# Designing a minibinder for a spider RPAP2 homolog

The target is the putative RNA polymerase II subunit B1 CTD phosphatase RPAP2 homolog from Uloborus diversus, possibly a single domain of it.

Target sequence: MDETEKTRKQMQIFAAREKILKIKKIVFKIIEEMLEKEISEDWFLENCPKLCTTEYEDVIVERSIDRLCGYPLCSNSIKQVKKQIYHICCLDNKVYDLTERKYFCSSECFKASNILKHQLSSLPLYMSCKSF

Starting binder, the initial baseline: MLSEAQIARYFAMRETMRIALDEMEARENQIREIFRKNPNSPEGVAAVEALFAELDALDRIMEAAIEHARQ

Folding the sequences together gives this model.
Amino acid sequence: MDETEKTRKQMQIFAAREKILKIKKIVFKIIEEMLEKEISEDWFLENCPKLCTTEYEDVIVERSIDRLCGYPLCSNSIKQVKKQIYHICCLDNKVYDLTERKYFCSSECFKASNILKHQLSSLPLYMSCKSF
Amino acid sequence: MLSEAQIARYFAMRETMRIALDEMEARENQIREIFRKNPNSPEGVAAVEALFAELDALDRIMEAAIEHARQ
Repeated sequence: MDETEKTRKQMQIFAAREKILKIKKIVFKIIEEMLEKEISEDWFLENCPKLCTTEYEDVIVERSIDRLCGYPLCSNSIKQVKKQIYHICCLDNKVYDLTERKYFCSSECFKASNILKHQLSSLPLYMSCKSF
Repeated sequence: MLSEAQIARYFAMRETMRIALDEMEARENQIREIFRKNPNSPEGVAAVEALFAELDALDRIMEAAIEHARQ
């Protein structure tokens, strides 16, 4: 059992965990800002790609807790709308899962949000194997 | 539809998470000092595990609150 090798491994583990914590702090602050009623479009476009799909979906739900439209660039309030399950959009012949529609003030915001959300990574930033 | 109490609990939870994350730098510095004194410190390892266990517990509670709000 080499004490130098054991020390190096513990330092690597601690350094990896520090990196994960830094990324978690960054993502937490981005999400917190997205819960505000008014956010800058420039800031949003710069920072939204740092979220994965599930983190962004959580933002939509968390905004609804404070009765805000789920689309972060929209400052409209919503009343909590009960569950909707599906709607066929005649304009583009697509079936949308309208379960999330209730979190948005309008179909326009819902569609804009879906376009953006589908461009996001499926894994959190700290799990993407990218150097941060 | 969430009750006022459930909404208040959610925001209290979010504040708790913010405080825990804000304390993270000080905790990391303390852990770093522990390892400088004794690179093989079991106290240092335990402190790292405790910090992540606390954050994981808060993450699970937050996830449950968000899932409840989805209903």

All structures and binding outcomes here come from computation, not from experiment.

## The second helix opposite target R17

What does F52N do in the binder's second helix? It brings a large predicted loss. F52 lies against target R17 and L21, whereas asparagine hydrogen-bonds to R17 and gives up L21. Salt bridges appear elsewhere, but apparently cannot replace the ring's nonpolar surface.

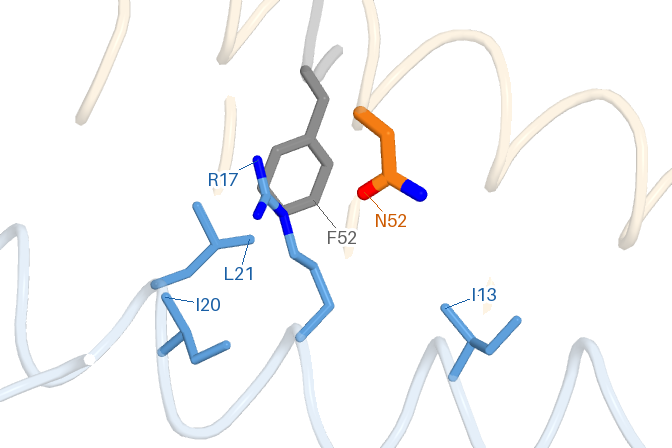
F52N near target I13, R17, I20 and L21, with the old side chain gray, the new one orange and target residues blue. Dashes in these pictures mark polar contacts in a single prediction; a bond that most other predictions lack is treated as absent in the text.

How does the longer side chain of F52K fare? The calculation strongly disfavors it and finds no reliable binding arrangement. Lysine removes the ring and would put a positive charge near target R17, both plausible costs.

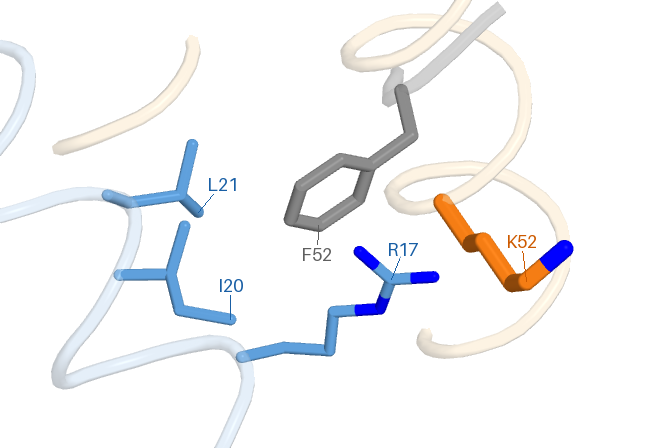
F52K with target R17, I20 and L21.

And F52H? This too is a much poorer predicted binder, with an uncertain placement. Histidine keeps a ring, but a smaller, more polar one, suggesting that hydrophobicity matters here.

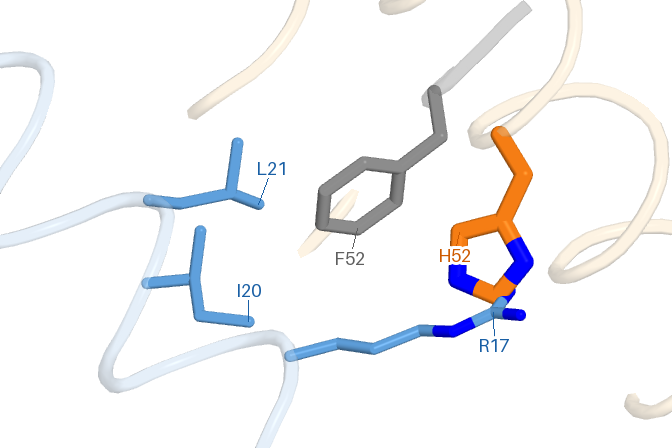
F52H laid onto the earlier pose, near target R17, I20 and L21.

## The first helix opposite target F28

What follows from R18Y in the binder's first helix? It is predicted to be very harmful, leaving no dependable pose. R18 rests on target F28 and forms a salt bridge with target E32. Tyrosine might cover F28, but cannot supply the charge.

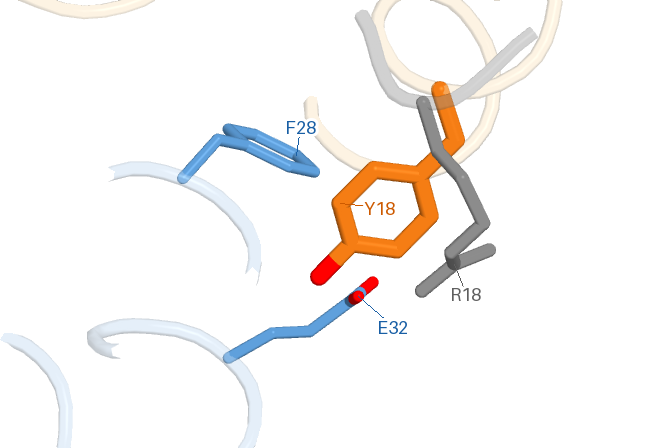
R18Y laid onto the earlier pose, beside target F28 and E32.

One residue earlier, how does M17F perform? It underperforms in silico. M17 touches target F28, while the phenylalanine keeps no consistent contact with the target. Flexible methionine probably fits where a rigid ring does not.

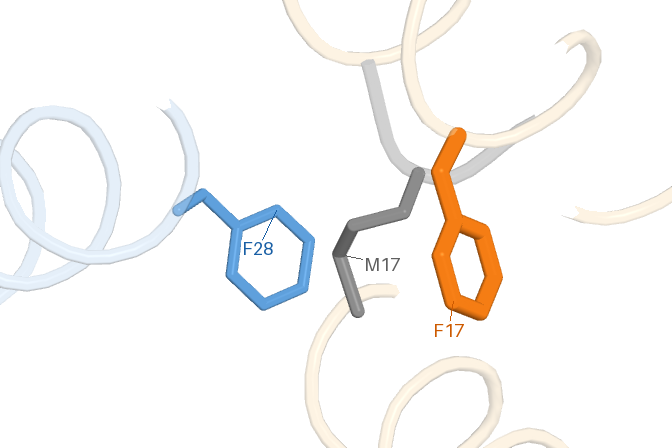
M17F with target F28.

## The middle of the second helix

What is the effect of F52Q? The result is a large predicted loss, and the binder cannot be placed with confidence. Glutamine, like the other polar replacements, presumably covers target L21 and the carbon chain of target R17 less well than phenylalanine.

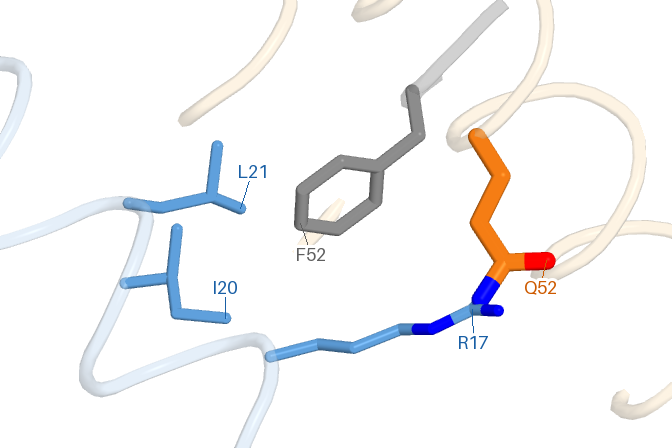
F52Q laid onto the earlier pose, near target R17, I20 and L21.

What about L51H, next door? It gives a large predicted gain and becomes the baseline. L51 only grazes target L21, whereas histidine meets target F14, possibly a favorable pairing of rings. Binder D22 and E25 also gain salt bridges to target K25, and binder F52 now lies against target I13, F14 and R17. The benefit may therefore reflect a wider reseating of the helices.

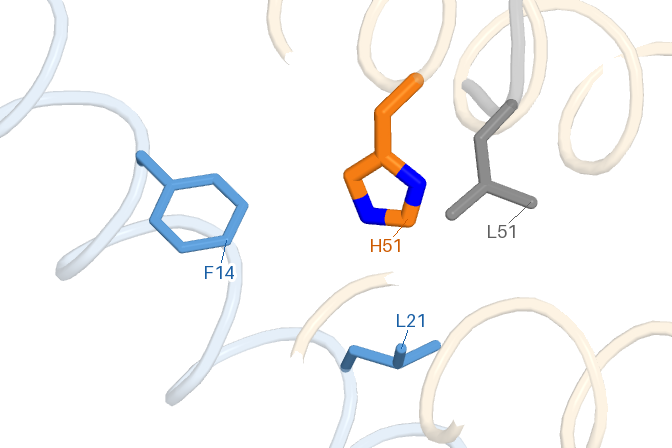
L51H with target F14 and L21.

## Charged patches along the interface

With H51 in place, how does Y10R fare in the first helix? It is disfavored by the calculation. Y10 hydrogen-bonds to target E62 and covers target I65. Arginine forms salt bridges with target D58 and E62 and touches V61, but leaves I65. Binder L55 and M62 also lose target L21 and F28, so the charge pairs may come at the expense of nonpolar contact.

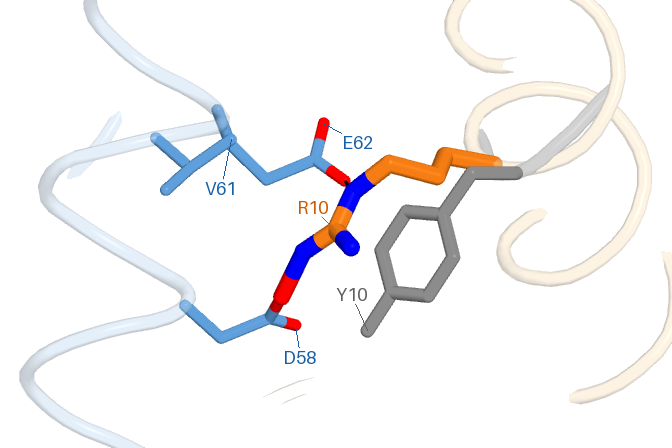
Y10R near target D58, V61 and E62, with the old binder laid onto the new pose.

What happens with Y10R/N40S/F52N? The design is a poorer predicted binder than the baseline. R10 pairs with target E62 and retains I65, while loop position 40 makes no lasting contact before or after. N52 hydrogen-bonds to target Q10 and the backbone at R17, but loses the ring's contact with F14. That fits the earlier results at position 52, though no single substitution can be blamed.

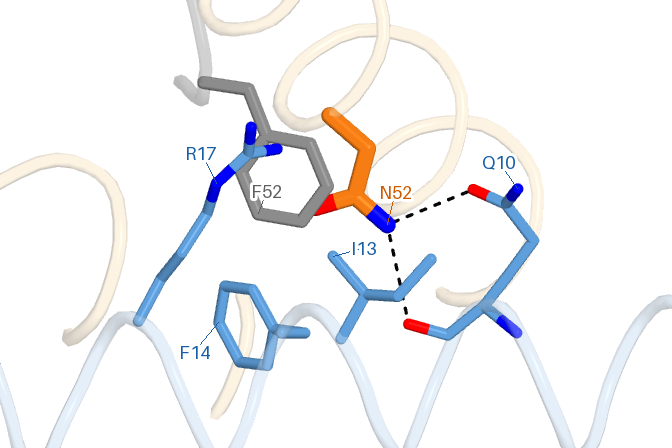
F52N with target Q10, I13, F14 and R17.

How does E28L, in the first helix, compare with the baseline? It brings a predicted loss. E28 touches target F14 and sits close to the like-charged target E18. Leucine removes that repulsion and reaches target L21, but leaves F14. Binder H51 also loses F14, and binder V45 and V48 lose target Q10, which may outweigh the relief.

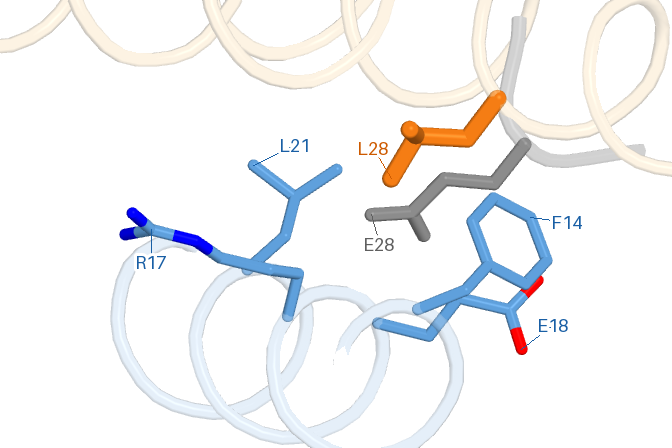
E28L with target F14, R17, E18 and L21.

What does R14E/V45Y/L55I do across the two helices? It underperforms badly in silico, with no trustworthy pose. In the baseline, R14 pairs with target E62 and touches F28 and L35, V45 makes a backbone hydrogen bond with target Q10, and L55 contacts target R17 and L21. Reversing the charge beside E62 is a likely cost, but the added bulk at 45 and branching at 55 may contribute.

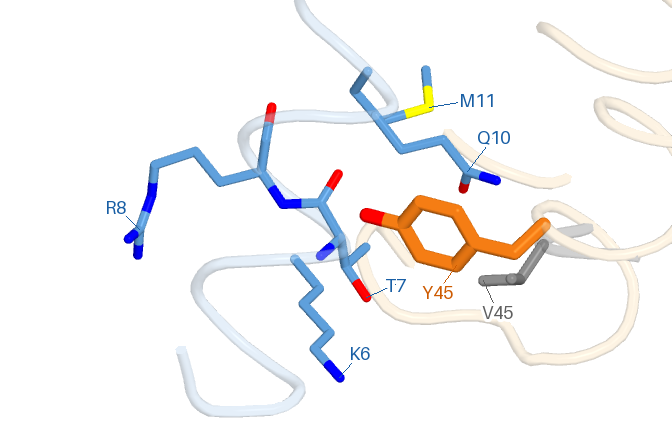
V45Y laid onto the earlier pose, near target K6, T7, R8, Q10 and M11.

## Around target L21, K25 and F28

How does M62E fare in the second helix? It is predicted to be very harmful, and the complex becomes uncertain. Binder M62 leans on target F28, a nonpolar ring that would offer little compensation for burying a carboxylate.

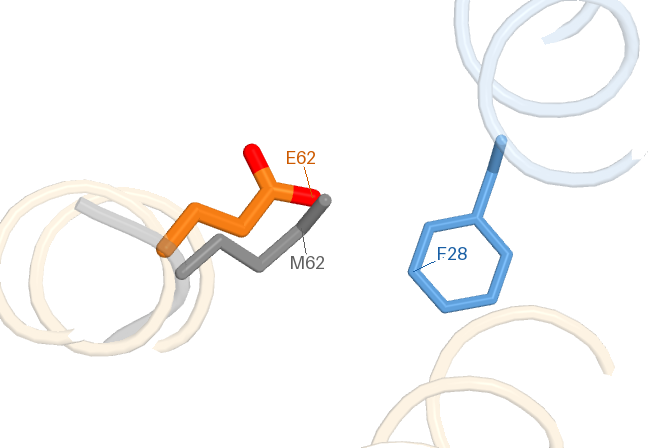
M62E laid onto the earlier pose, beside target F28.

What comes of M24I in the first helix? The predicted loss is large. Both side chains touch target L21, so the local contact does not explain it. Elsewhere, binder R32 leaves target F14 and approaches the like-charged target K22, hinting that the branched side chain shifts the fit.

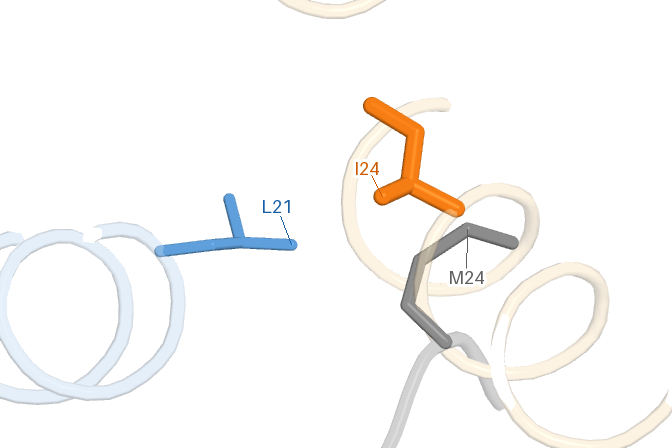
M24I with target L21.

What does L55V do in the second helix? The calculation disfavors it heavily. Leucine reaches target R17 and L21, while the shorter valine only brushes R17. Binder H51 also loses target F14. Reach seems to matter, and branching near the backbone, shared with the earlier isoleucine, may suit this helix poorly.

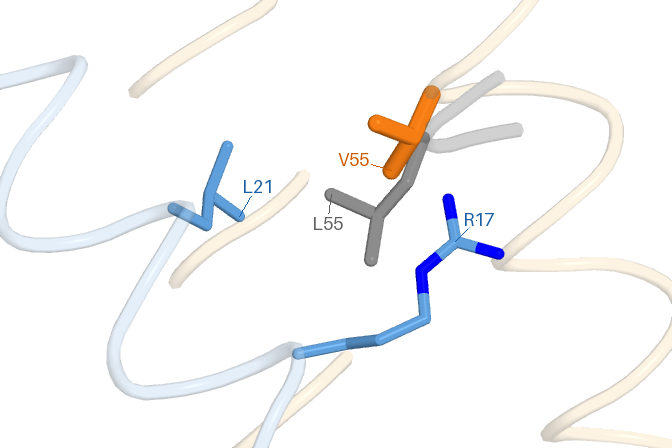
L55V with target R17 and L21.

What is the outcome of E25R in the first helix? It is a far poorer predicted binder and has no convincing pose. Binder E25 forms a salt bridge with target K25, so arginine probably turns attraction into repulsion.

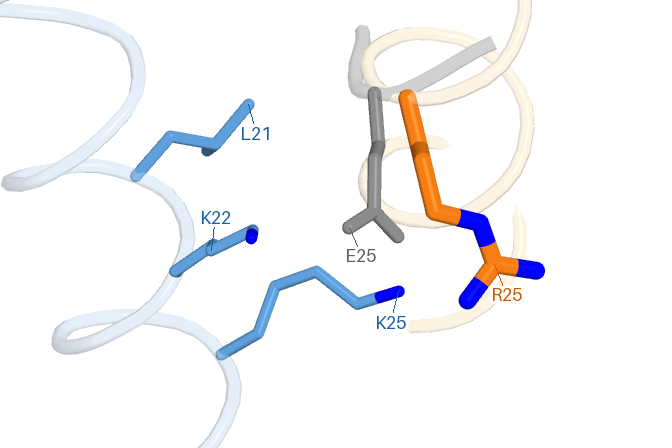
E25R laid onto the earlier pose, near target L21, K22 and K25.

## Opposite target Q10, E18 and E62

How does Y10R/E28L/E49D perform? It outperforms the baseline in silico and is carried forward. R10 trades tyrosine's hydrogen bond for salt bridges to target D58 and E62. L28 removes the repulsion with target E18 and lies against F14, R17, E18 and L21. In the second helix, D49 hydrogen-bonds to target Q10, which E49 hardly reaches.

The pose also shifts: binder M1 gains target I78 and Y103, while binder R14 leaves target F28 and L35. Y10R and E28L are each predicted to be harmful alone, and E49D is never tested alone, so the gain belongs to the combination.

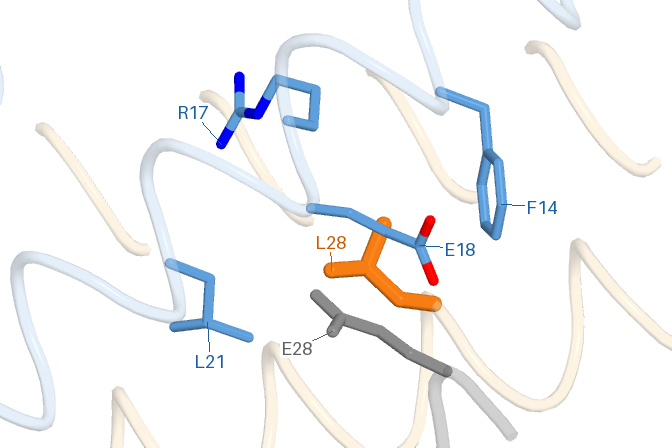
E28L with target F14, R17, E18 and L21.

## What this target wants

The best design overall carries Y10R/E28L/E49D/L51H. It is a far better predicted binder than the start, with a confidently modelled interface.

Final binder: MLSEAQIARRFAMRETMRIALDEMEARLNQIREIFRKNPNSPEGVAAVDAHFAELDALDRIMEAAIEHARQ

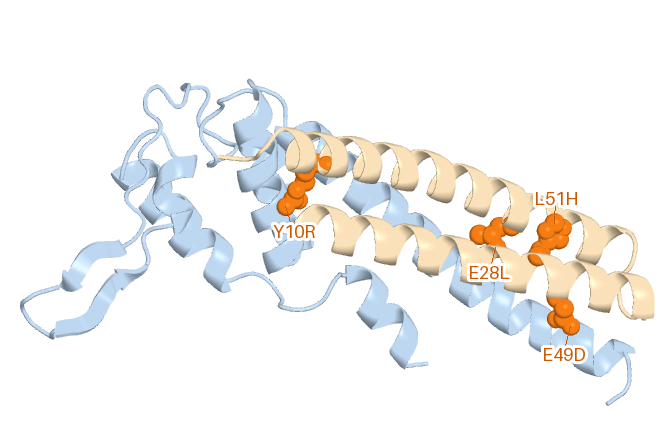
The final complex, with the target pale blue, the binder pale orange and side chains that differ from the start as orange spheres.

The predictions favor nonpolar coverage of the target's F14, L21 and F28. That means a hydrophobic ring at binder position 52, methionine at 17 and 24, and leucine at 55, supported by binder L21, I31 and F35. Binder L2, I7 and F11 cover target I65. H51 gives the only gain from a lone substitution and M62 is much preferred to glutamate, although neither holds a steady target contact in the final pose.

Around this core, the predictions favor complementary charges: binder R14 for target E62, E25 for target K25, R32 for target E18, and D56 and D59 for target R17. Arginine at 18 is preferred to tyrosine, even though its bridge to target E32 is absent from the final pose. Binder R10, L28 and D49 are favored only as a set.

They disfavor polar replacements at 52, the tested rings at 17 and 18, isoleucine at 24, valine at 55, and like charges facing each other at target K25 or, probably, E62. A new hydrogen bond or salt bridge is no guarantee of a predicted gain when nonpolar contact is lost with it.